Engineer: The target is an integrase from Pseudomonadaceae, possibly just one domain: MPSRAKNRKPVRDVAKRVKRGHKAYVVPTPRNDAGWVAGQSFLERNHLLLLSVQVGIKRLWDQAVCIDLDNETLVDRLADLPKRGGKAVRRYTADSAYERDDGQQGVCESKPSAFLAKHGEKHALAKKILNKYGKSFTTLTEEQFTPVFISNLENLLKATSEGQRHHAELAIEKLHKALVHQQRWLTQALKQSAGLSNADIFFGLAHGVLCADLSQSLFDSNSWVEAAHGSLDHLVFVEL
The starting design is a 74-residue minibinder: GKEILKAVSKILTELEKFFERYPNSLTKEIKKIMTDIADALLKILDENADDIDEEDLIDLEEDIYMLKVDVKLA

The predicted pose of the binder on its target:
Amino acid sequence: MPSRAKNRKPVRDVAKRVKRGHKAYVVPTPRNDAGWVAGQSFLERNHLLLLSVQVGIKRLWDQAVCIDLDNETLVDRLADLPKRGGKAVRRYTADSAYERDDGQQGVCESKPSAFLAKHGEKHALAKKILNKYGKSFTTLTEEQFTPVFISNLENLLKATSEGQRHHAELAIEKLHKALVHQQRWLTQALKQSAGLSNADIFFGLAHGVLCADLSQSLFDSNSWVEAAHGSLDHLVFVEL
Amino acid sequence: GKEILKAVSKILTELEKFFERYPNSLTKEIKKIMTDIADALLKILDENADDIDEEDLIDLEEDIYMLKVDVKLA
């Protein structure tokens, strides 16, 4: 038995709530080789969902980057972190990590907006450490999320699945034909005129055929979509 | 102080388990009940703050607030 037994109470008991280590919230995503990522809270899940559909993100991981605040180093961003035999090192694991299409890498930390200031010194240190390795640090909060926005992100992610490619191609063809006649449409009018489903609208949004404000309802009687002309600017949800 | 922290943590854990099981089934009434319980837990912690380790108190308060955010977003 390790000699640590008599002093097993470290200065900090970082495992007091074992439940916090639980990855209950799964997001299927093509941006991870396993086909999914997982968060420890609904907020973290929603950020992973958002990052899964944000333009310019090539790869995404959950809890793959650990920052050693005392030695000012990074541990491998893979989820399999080494164990510490009773040593108390100031460290934490970033909630998500990403690689952009241009190769730039970074991490995101999901935090309730009310608790950003509490973590300011830790986050500033983490950012300095990451910047030494050429990586970005971004804090994400709940402030932009509504149930409507989350629902739109979920439908957008479904539209990007490999199994939907044939349906997406058909929808895009119909959309291009309708957009020759009119560049800006009430969503419901476009659907009726071109014989499109709600899913077909998301195929258009995902492929840069349509654009819209995804923070708003897309299918109300006064909702609009427009020709995107190949642009994916409407799929930039957070500044990284 | 330890007993209060442990009791609040246990109640919070059961709320978290419930949310994880039924995130798409939360009615307006259930969301209000969960939020009210979370607020009651925060009040209990505030009333006993002087008897609780500051780091443990802040960590648990943050966890309770995270649940409130999750419930709101559901």
Where do they meet?

Analyst: Binder helix 1 lies against the target's Arg17, Tyr25 and Phe42. Helix 3 covers a largely nonpolar target surface including Phe42, Leu43, Pro112, Phe115 and Phe145, with basic residues nearby. All structures and outcomes here come from computational prediction, not experiment.

Engineer: The first candidate is D70M. Binder Asp70 rests on target Phe42 and hydrogen-bonds to the backbone of Phe42 and Leu43. Will the target be bound less tightly?

Analyst: Yes, less tightly, by prediction. Met70 still touches Phe42, but the pose shifts and helix 1 trades several target Arg17 contacts for Arg20. Methionine's side chain cannot make those backbone hydrogen bonds, which probably anchor the binder.

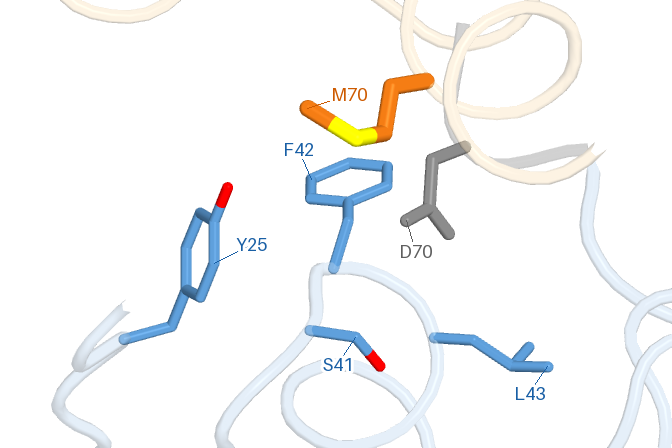
D70M beside target Phe42 and Leu43, with the old side chain gray, the new one orange and target residues blue. Dashes in these pictures mark polar contacts in a single prediction; only those that persist from model to model count as bonds in the text.

Engineer: Binder Leu73 sits among target Phe42, Leu43, Phe145 and Ile150. What's the predicted effect of L73F on binding?

Analyst: Strongly negative. No reliable pose emerges, so there are no new contacts to interpret. The ring may be too bulky.

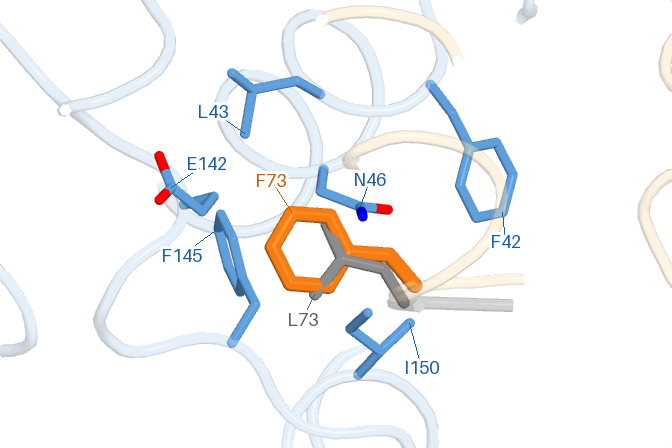
L73F with target Phe42, Leu43, Phe145 and Ile150.

Engineer: Binder Asp63 forms a salt bridge with target Arg17. Where does D63S land relative to the working design?

Analyst: On par in the predictions, so Asp63 stays. Ser63 only grazes Arg17, and binder Ser9 loses its contact there. This bridge seems dispensable.

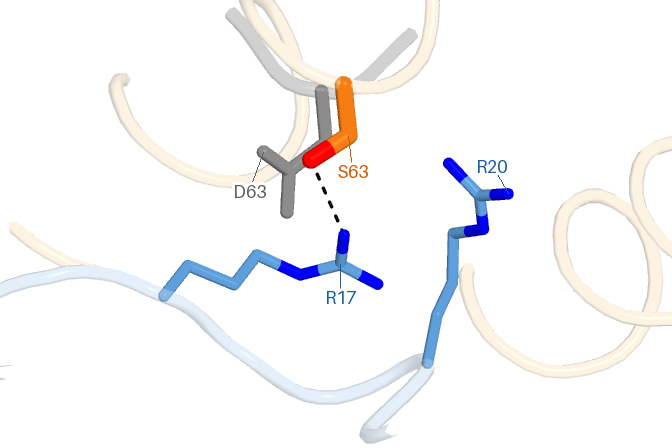
D63S near target Arg17 and Arg20.

Engineer: Binder Glu16 also pairs with target Arg17. Is E16D an improvement or a regression?

Analyst: A predicted regression. Asp16 loses the bridge and merely brushes target Arg20. The charge is unchanged, so shorter reach is the likely problem.

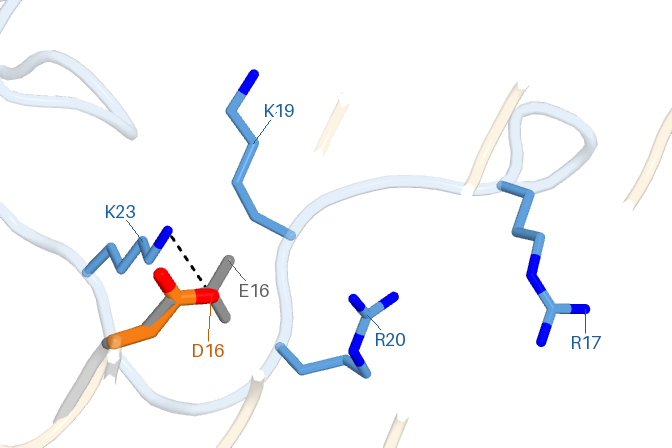
E16D near target Arg17 and Arg20.

Engineer: Binder Leu60 lightly touches target Arg17. Which binds more tightly, L60R or the working design?

Analyst: The working design is expected to. Arg60 finds no stable partner, and binder Ser9, Thr13 and Glu16 all lose Arg17. The added positive charge may repel that arginine.

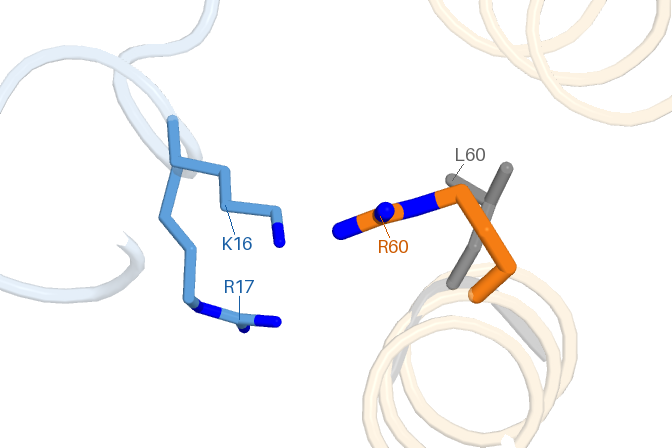
L60R beside target Lys16 and Arg17.

Engineer: Binder Phe19 lies against target Tyr25 and Phe42. Will F19N loosen binding?

Analyst: Yes, as modelled. Asn19 hardly reaches Tyr25, the pose moves, and binder Ser9 and Thr13 lose target Arg17. A small amide probably cannot replace a ring on this aromatic patch.

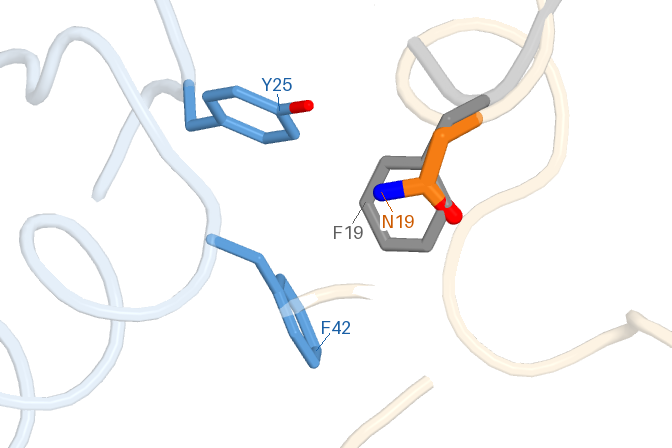
F19N with target Tyr25 and Phe42.

Engineer: Binder Glu61 just grazes target Phe115. What's the predicted effect of E61L?

Analyst: Negative. Leu61 makes the same marginal contact, so the contacts don't explain the decline.

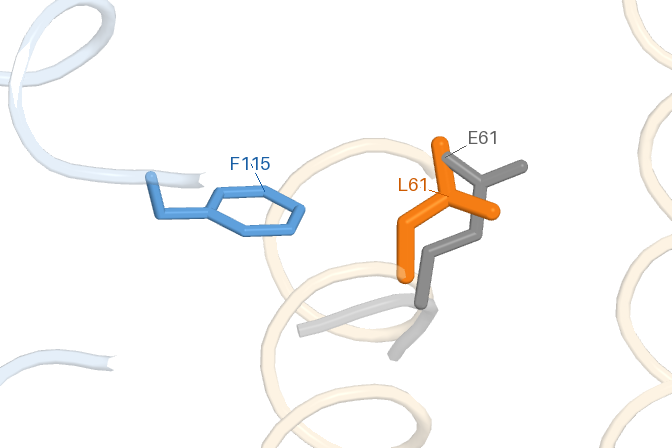
E61L beside target Phe115.

Engineer: Back to binder Leu73, among target Phe42, Leu43, Phe145 and Ile150. Where does L73K land against the working design?

Analyst: Below it, by prediction. Lys73 hydrogen-bonds to the backbone of Phe145 but gives up leucine's packing. The pose shifts, and helix 1 loses several target Arg17 contacts. A charged tip seems a poor exchange for filling a nonpolar pocket.

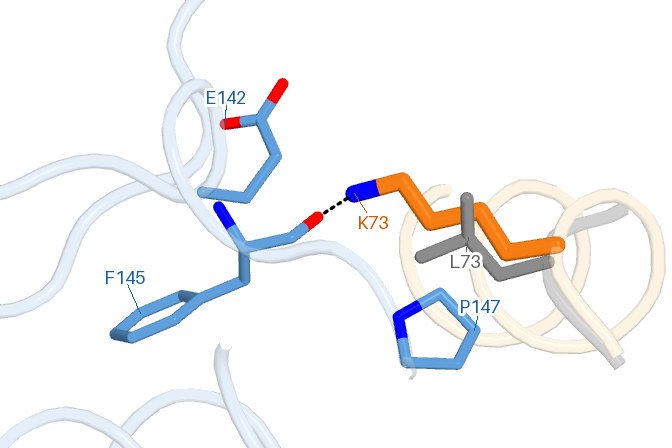
L73K near target Glu142, Phe145 and Pro147, with the old binder laid onto the new pose.

Engineer: Binder Leu12 leans on target Arg17. Is L12Y an improvement or a regression?

Analyst: A regression in predicted binding. Tyr12 only skims target Arg20, while binder Ser9, Thr13 and Glu16 lose Arg17. The larger ring probably disturbs the arrangement around that arginine.

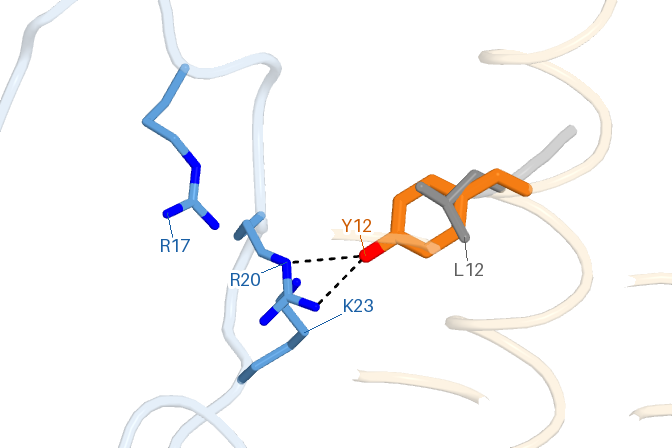
L12Y with target Arg17, Arg20 and Lys23.

Engineer: Binder Met66 nestles against target Ser41, Leu43 and Pro112. Compare M66D with the working design: which binds more tightly?

Analyst: The working design, as computed. Asp66 gains a salt bridge to target Lys19, but that apparently cannot repay the loss of methionine's nonpolar packing.

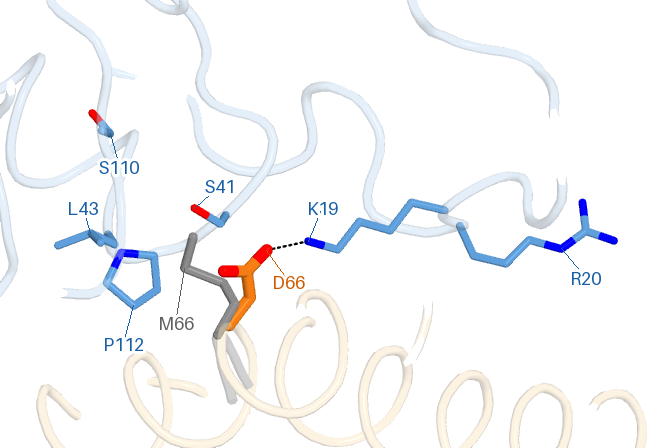
M66D among target Lys19, Ser41, Leu43 and Pro112.

Engineer: Binder Pro23, in a loop, has no consistent target contact. Will the target be bound less tightly after P23M?

Analyst: No, more tightly, the prediction says. Met23 reaches target Tyr25 and Phe42, probably extending the nonpolar contact that binder Phe19 makes there. This candidate becomes the working design.

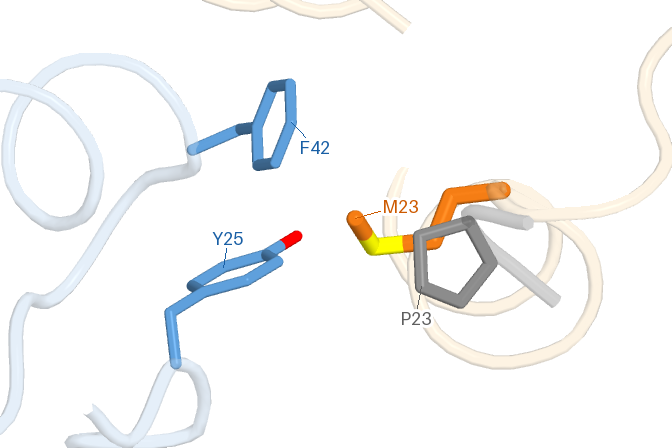
P23M beside target Tyr25 and Phe42.

Engineer: In that design, binder Tyr65 rests on target Ala114 and Phe115. What's the predicted effect of Y65F?

Analyst: Neutral. Phe65 keeps both contacts, suggesting the hydroxyl contributes little. Tyr65 stays.

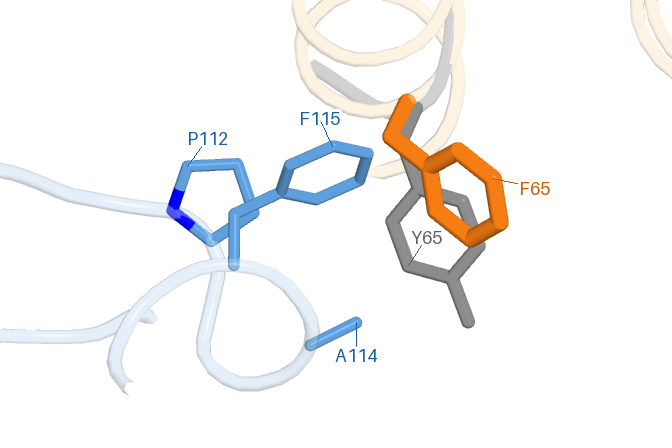
Y65F with target Pro112, Ala114 and Phe115.

Engineer: E16Q removes the charge that binder Glu16 uses to pair with target Arg17. Where does it land?

Analyst: Level with the working design in predicted binding, and it isn't kept. Gln16 lies against target Arg20, which also gains a salt bridge from binder Glu20, while binder Leu12 loses Arg17. The new contacts may compensate. Taken with E16D, this suggests length matters more than charge here.

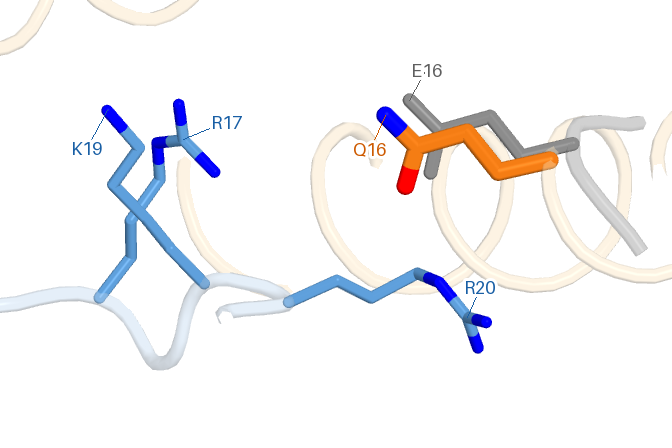
E16Q near target Arg17, Lys19 and Arg20.

Engineer: Binder Glu61 now sits against target Phe115. Is E61Q an improvement or a regression?

Analyst: Neither; it is predicted to perform on par, so Glu61 stays. Gln61 keeps that contact. Since leucine fares worse in the starting design, the position may prefer a polar residue, charged or not.

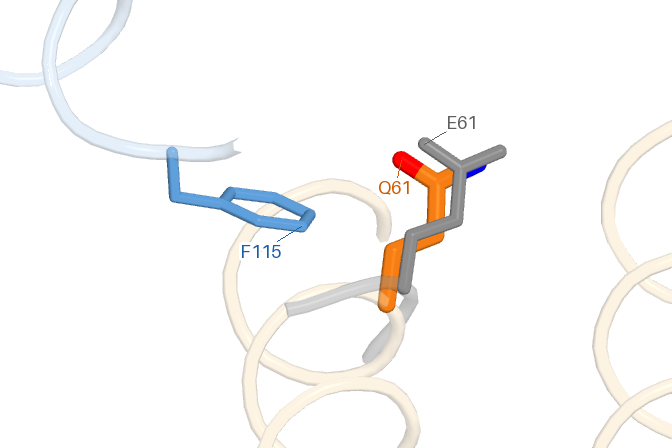
E61Q beside target Phe115.

Engineer: L73F comes up again, now alongside Met23. Binder Leu73 touches target Phe42, Phe145 and Ile150. Which binds more tightly, this candidate or the working design?

Analyst: The working design, by a wide predicted margin. Phe73 contacts target Phe42, Glu142, Phe145 and Thr146, but not Ile150. The ring may be unable to settle where leucine does, despite touching more neighbors.

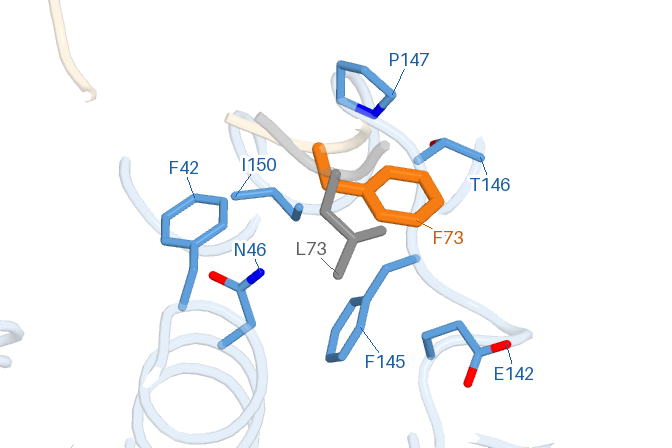
L73F among target Phe42, Glu142, Phe145, Thr146 and Ile150.

Engineer: L73W replaces the same leucine, against target Phe42, Phe145 and Ile150. Will binding be weaker?

Analyst: Yes, far weaker, as modelled. Trp73 keeps those partners and adds target Asn46, but the pose shifts. Binder Phe19 and Glu20 lose target Tyr25, and binder Glu62 loses its packing against target His119. The large ring probably levers the binder out of position.

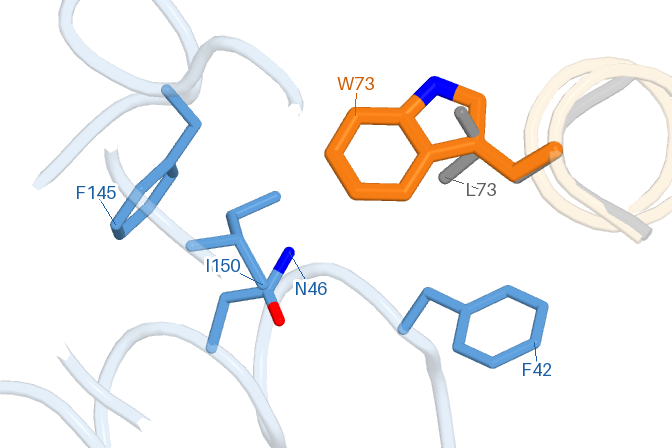
L73W with target Phe42, Asn46, Phe145 and Ile150, with the old binder laid onto the new pose.

Engineer: Binder Glu62 forms a salt bridge with target Lys111, hydrogen-bonds to His119 and lies against Phe115 and His119. What's the predicted effect of E62L?

Analyst: Positive. Leu62 fits against target Lys111, Pro112 and Phe115. Binder Ile58 also gains contact with Phe115 and His119, and binder Asp59 pairs with target Lys16. Leucine probably suits the rings and lysine's hydrocarbon stem well enough to outweigh the lost polar bonds. The mutation is kept.

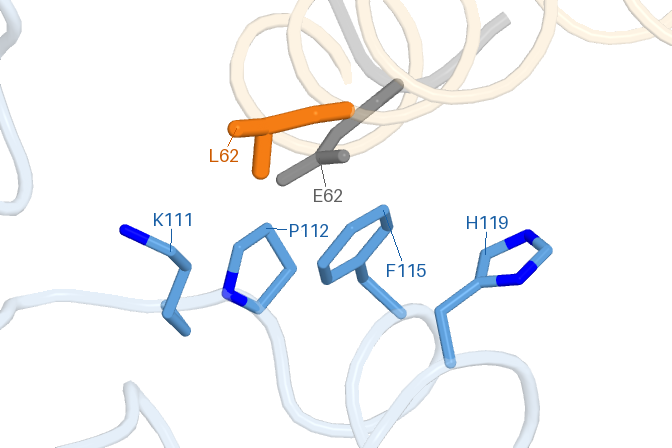
E62L among target Lys111, Pro112, Phe115 and His119.

Engineer: Which design is best overall?

Analyst: The one carrying P23M and E62L: GKEILKAVSKILTELEKFFERYMNSLTKEIKKIMTDIADALLKILDENADDIDEEDLIDLELDIYMLKVDVKLA
Its predicted binding is far better than the starting design's, and its interface is modelled with confidence. Around the nonpolar contacts, binder Asp53, Glu55 and Asp56 form salt bridges with target Arg12, and binder Asp46 and Glu61 with target Lys118.

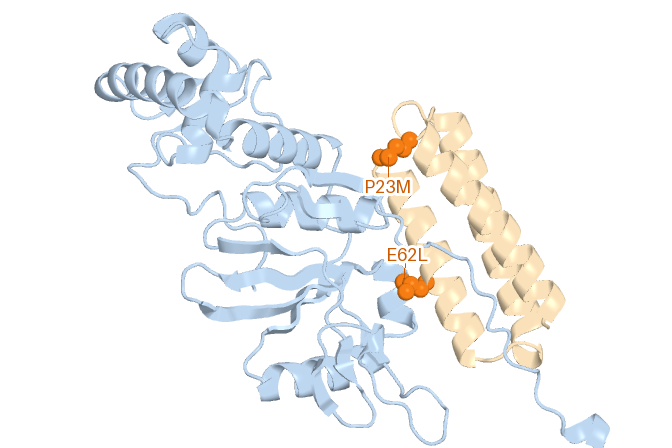
The final complex, with the target pale blue, the binder pale orange and the P23M and E62L side chains as orange spheres.

Engineer: So what does this target want from a binder?

Analyst: The predictions favor nonpolar side chains of fitting size: binder Phe19 and Met23 on target Tyr25 and Phe42, binder Leu62 and Met66 around target Pro112, and binder Leu73 beside target Phe42 and Phe145. Either tyrosine or phenylalanine serves at binder position 65.

Among the binder's polar residues, they favor Asp70 for its hydrogen bonds to the target backbone, and glutamate or glutamine at 16 and 61. Individual salt bridges appear negotiable, since those from binder positions 16, 62 and 63 can each be given up without a predicted penalty, given a suitable replacement.

They disfavor aromatic rings at binder position 73 most of all. They also weigh against polar or charged replacements at 19, 66 and 73, a shorter side chain at 16, leucine at 61, and tyrosine at 12 or arginine at 60, both next to target Arg17.